# Mutations in a nanobody against a Pelagibacter thioredoxin-like protein

The target is a thioredoxin-like fold domain-containing protein from unclassified Candidatus Pelagibacter.

Target sequence: MTKKNEMMRIIYNTLLIFFLSLSAQAQDFSNLSFGNSSAKVKLKIYSSLTCPYCAEFHMKTLPKLLDSYVTKNMMYIEIMDFPLDYAALNAAKIQKCLSIERQEEYLNNIYSNQSKWSNAKTLEQINENLKNIFLEYNPNNSKFEECLKNKEIENRVLQDRIDAQKKYKIDSTPSVVINEKKYSGSLKFDDLRVAINKLL

Starting nanobody (VHH): EVQLQESGGGLVQAGGSLRLSCAASGSILSIVASGWYRQAPGKQREVVAVILSSGKIDYVDSVKGRFTISRDNAKNTVYLQMNSLKPEDTAVYYCNVLSLGRGGGEEWGKGTLVTVSS

The site is mainly a helical stretch of the target, K151 to K166, together with residues around Y86. The binder's CDR2 lies along the helix, CDR3 reaches target D85, Y86, L89 and R161, and the framework meets target Q165, K166 and K169. Numbering is sequential along each chain and follows no antibody scheme. All structures and outcomes here are computed, and none is measured.

## R102D

Binder R102, in CDR3, only grazes target K121. The R102D mutation increases the binder's predicted affinity for the target and is carried forward. D102 lightly touches target T122 and L123. With so little contact, the gain may come from replacing a positive charge near a target lysine with a negative one.

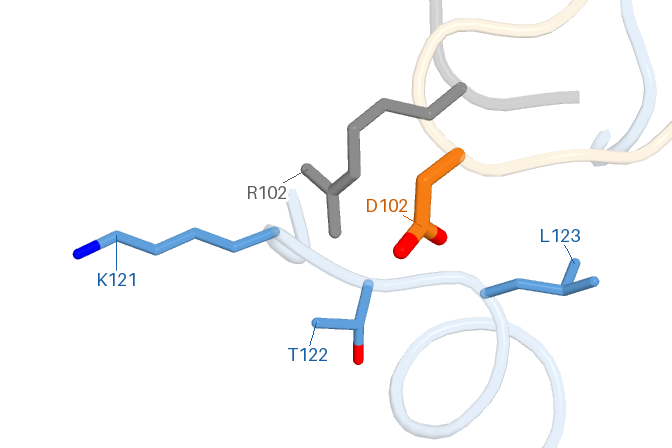
R102D beside target K121, T122 and L123, with the old side chain gray, the new one orange and target residues blue. Here and below, any dashes link polar atoms that lie close in one sampled model; only those that persist from model to model count as bonds in the text.

## L98I

In the best design so far, CDR3 residue L98 brushes target P83, L84, D85 and L158. L98I amounts to a predicted downgrade to binding, so leucine stays. I98 makes only faint contact with target L158 and R161. Branching closer to the backbone may draw the side chain away from the target's P83–D85 segment.

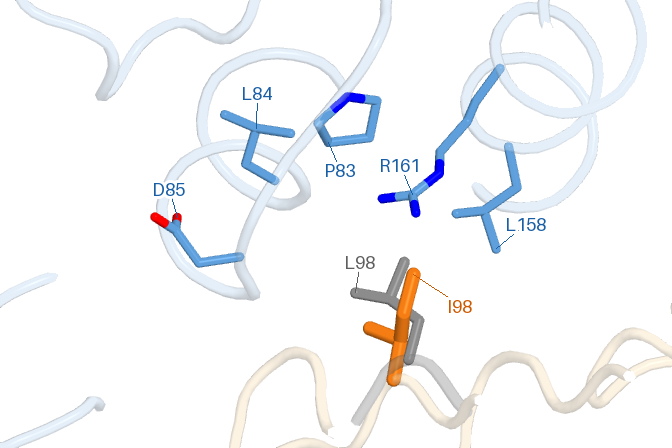
L98I with target P83, L84, D85, L158 and R161.

## S54G

Binder S54, in CDR2, hydrogen-bonds to target N155. Set against the best design so far, the S54G mutant shows inferior modelled binding and is dropped. Glycine has no hydroxyl and scarcely reaches N155, so the lost hydrogen bond is the likely cost.

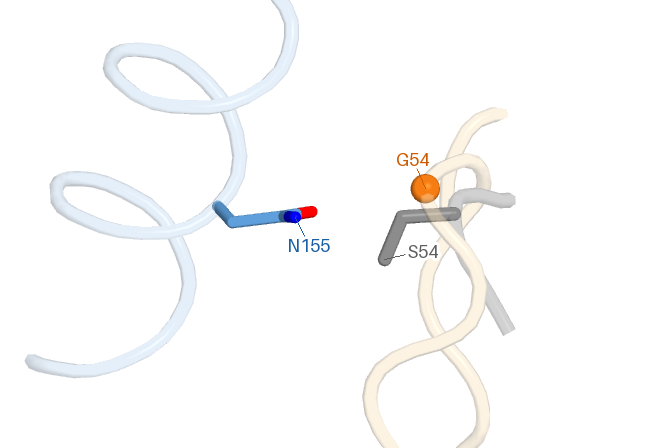
S54G beside target N155.

## G101S

Binder G101, in CDR3, has marginal contact with target Y86. G101S is predicted to make the binder stickier toward the target, and it is kept. S101 has no stable contact with the target, but binder S53 gains a hydrogen bond to target E154 and binder L98 now rests against target D85. The benefit is probably indirect, with the less flexible serine changing how the loops settle.

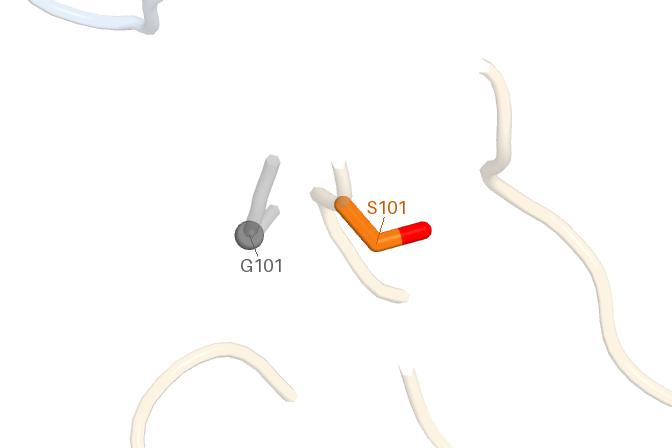
G101S, with the old binder laid onto the new pose.

## Y59E

Binder Y59, in CDR2, hydrogen-bonds through its backbone to target K166. The Y59E mutant has a computed affinity similar to that of the best design so far and is not adopted. E59 keeps the same bond, which presumably needs no particular side chain.

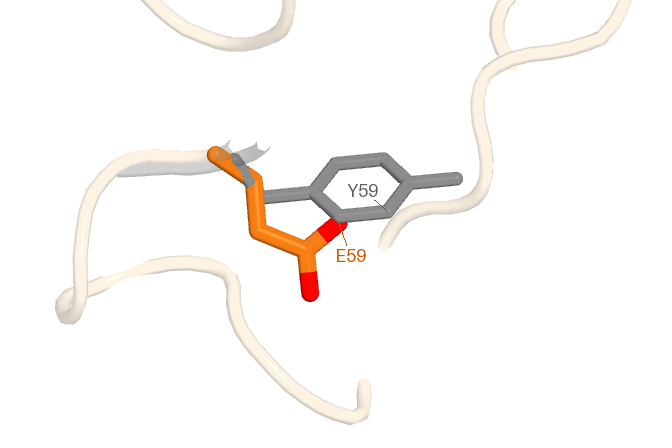
Close-up of Y59E in the binder.

## D58F

Binder D58, in CDR2, hydrogen-bonds to target Q159, lies against I162 and K166, and forms a salt bridge with K166. It also sits near the like charge of target D163. When D58F is introduced, the predicted complex is far weaker, and aspartate stays. The mutant cannot be placed reliably on the target, so its contacts are unknown. A bulky, nonpolar ring can supply neither the hydrogen bond nor the salt bridge, which plausibly contributes to the loss.

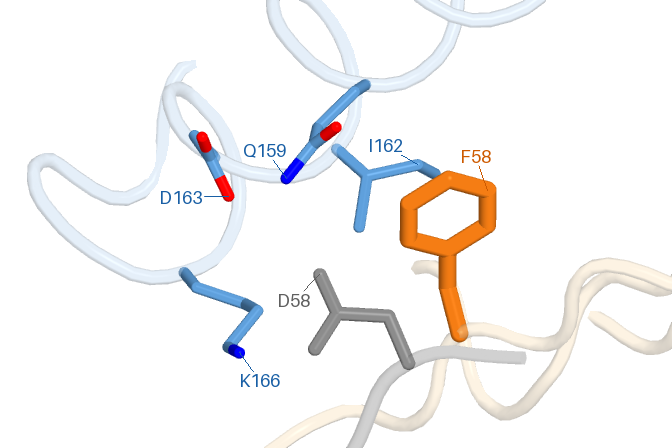
D58F with target Q159, I162, D163 and K166.

## S53H

Binder S53, in CDR2, hydrogen-bonds to target K151 and E154 in the best design so far. The S53H change sharply decreases predicted affinity and is discarded. H53 loses both bonds and only skims K151. Histidine can form hydrogen bonds, but its ring is probably too large to reproduce the geometry of the serine hydroxyl.

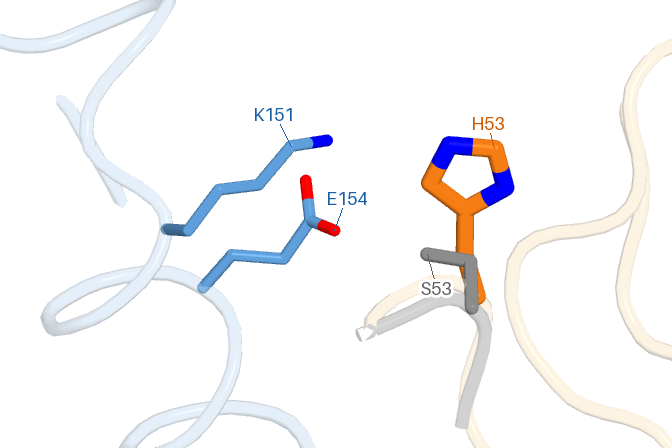
S53H beside target K151 and E154.

## L52I

Binder L52, in CDR2, packs against N155, L158 and I162 along one face of the target helix. L52I is a large downgrade to modelled binding, and leucine is retained. I52 still meets N155 and L158 but loses I162, and binder S53 loses its bond to target K151. A new backbone-to-backbone hydrogen bond between binder E106 and target L84 does not compensate. Since the two side chains are isomers, shape seems to be the deciding factor.

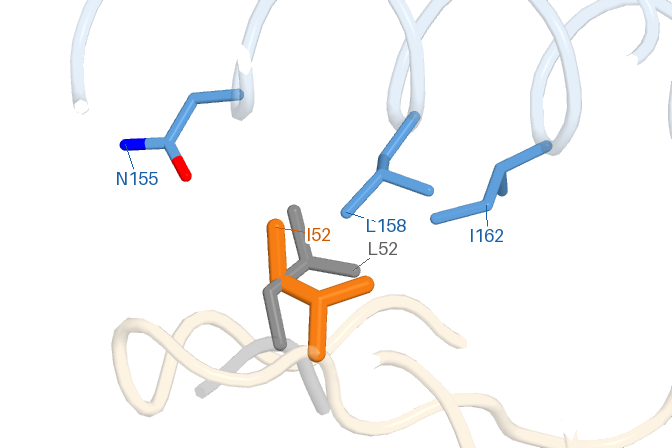
L52I with target N155, L158 and I162.

## L100S

Binder L100, in CDR3, rests against target Y86. The predicted binding of the L100S mutant is superior to that of the best design so far, so the mutation joins R102D and G101S. S100 also rests against Y86, and the contacts do not explain the gain. One possibility is that a small polar residue is easier to accommodate in this part of the loop.

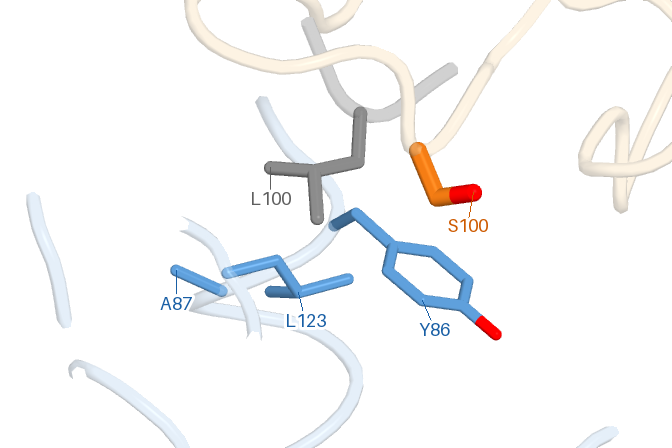
L100S with target Y86, A87 and L123.

## L52G

Binder L52 still spans target N155, L158 and I162. L52G renders the binder far less sticky toward the target in the prediction and is rejected. No dependable bound arrangement emerges for this mutant. Removing the side chain probably strips away hydrophobic packing and may also loosen CDR2.

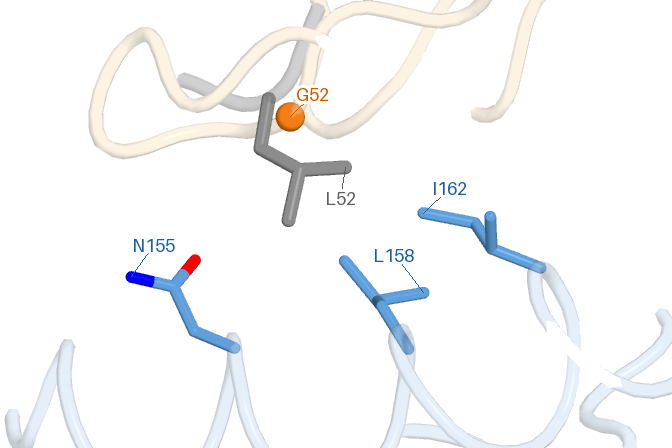
L52G with target N155, L158 and I162.

## G105P

Binder G105, in CDR3, lightly touches target L84 and D85. For the G105P mutant, expected affinity is similar to that of the best design so far, which keeps glycine. P105 makes the same faint contacts, while binder V32, in CDR1, loses its packing against target L89. The loop appears to tolerate a rigid residue here without profiting from it.

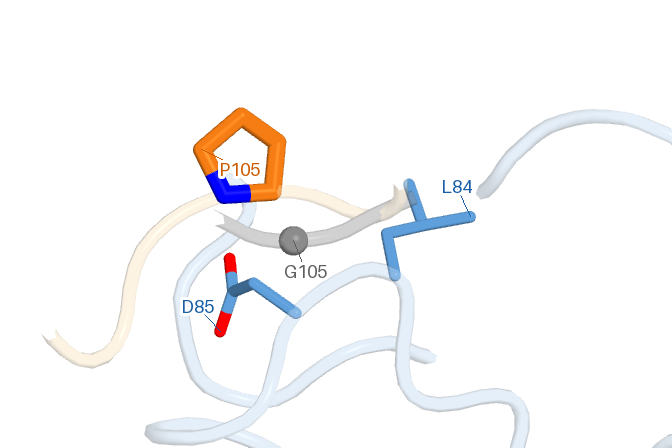
G105P beside target L84 and D85.

## D58S

Binder D58 retains its salt bridge to target K166, its hydrogen bond to Q159 and its packing against I162 and K166. With D58S, the modelled complex is weaker, and the mutation is dropped. S58 only grazes Q159 and I162. Serine removes the like charge near target D163, but that relief seems to be outweighed by the lost interactions.

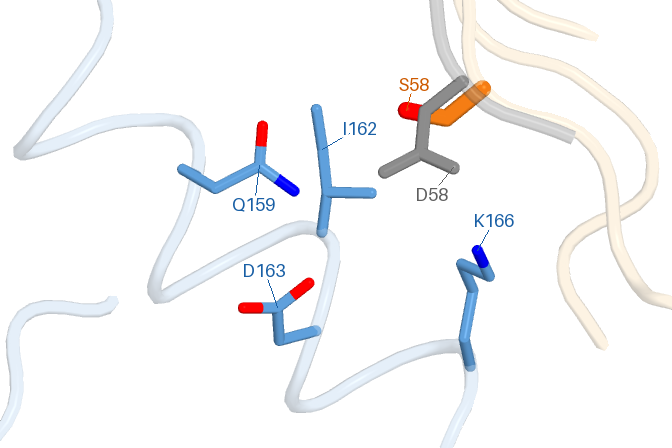
D58S with target Q159, I162, D163 and K166.

## Y59R

Binder Y59 meets target K166 through its backbone hydrogen bond. The Y59R change does not appreciably alter predicted affinity, so tyrosine stays. R59 preserves the bond. Glutamate and arginine fare alike despite their opposite charges, which suggests that this side chain contributes little to the interface.

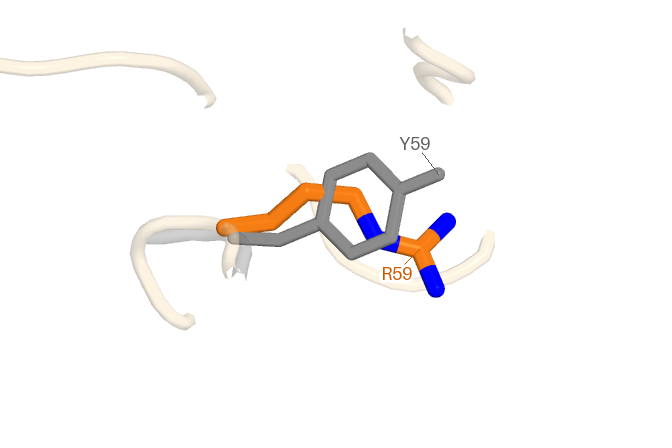
Close-up of Y59R in the binder.

## L52V

Binder L52 lies across target N155, L158 and I162. L52V is a large downgrade to computed binding and is not kept. Of the three, V52 packs only against L158. Valine is shorter than leucine and, like isoleucine, branches next to the backbone. Together with the isoleucine and glycine mutants, this suggests that the position needs leucine's reach and shape.

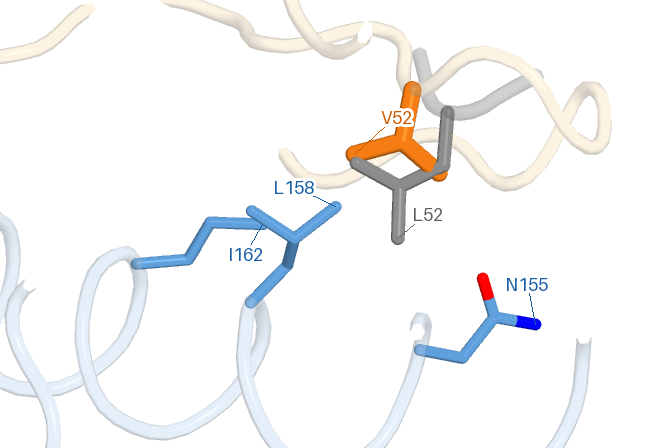
L52V with target N155, L158 and I162.

## S54R

Binder S54 holds its hydrogen bond to target N155. Compared with the best design so far, the S54R mutant has inferior predicted binding, and serine remains. R54 leans on target K151 and forms a salt bridge with target E152, while binder S53 gains a backbone hydrogen bond to N155. However, the bond from position 54 to N155 disappears, as do the bond from S53 to K151 and the packing of binder V32 against target L89. As with glycine, giving up the serine's bond appears costly, and the new salt bridge does not repay the losses.

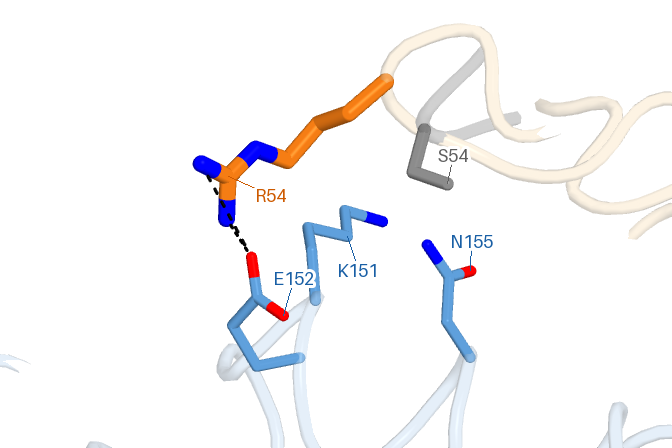
S54R with target K151, E152 and N155.

## R102D, G101S and L100S together

The best design overall carries these three adjacent CDR3 mutations. Its predicted binding is far better than that of the starting nanobody, and its interface is modelled with confidence. In this complex, binder D102 packs against target T122 and hydrogen-bonds to the backbone of target L123.

Final sequence: EVQLQESGGGLVQAGGSLRLSCAASGSILSIVASGWYRQAPGKQREVVAVILSSGKIDYVDSVKGRFTISRDNAKNTVYLQMNSLKPEDTAVYYCNVLSSSDGGGEEWGKGTLVTVSS

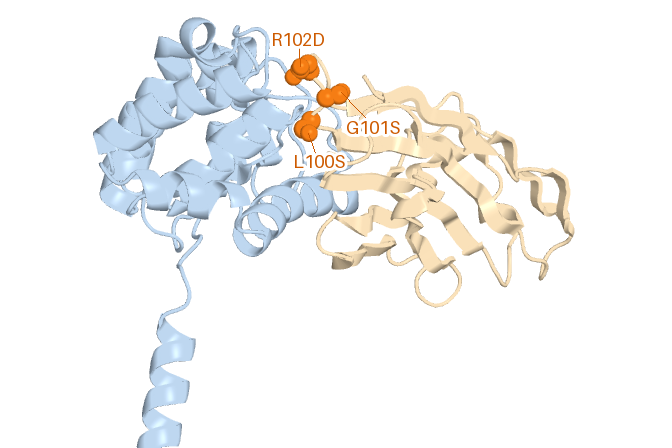
The whole final complex, with the target pale blue, the binder pale orange and the side chains that differ from the start as orange spheres.

## What this target wants from a binder

The predictions favor a CDR2 closely fitted to the target helix. They call for leucine at binder position 52 to span target N155, L158 and I162, and for serines at 53 and 54 to hydrogen-bond with target K151, E154 and N155. Aspartate at 58 pairs with target Q159 and K166. Position 59 binds through its backbone and tolerates either charge.

In CDR3, they favor leucine at 98, small polar serines at 100 and 101, and aspartate over arginine at 102, near the target's K121–L123 segment. Binder V32, Y37, Q44, V47, V50, K56 and E106 also support the modelled interface, with E106 forming a salt bridge to target R161, but alternatives at these positions are untested.

The predictions weigh most heavily against shortening or rebranching binder L52 and against placing a bulky ring at 53 or 58. They also discourage isoleucine at 98 and giving up the polar bonds of S54 or D58.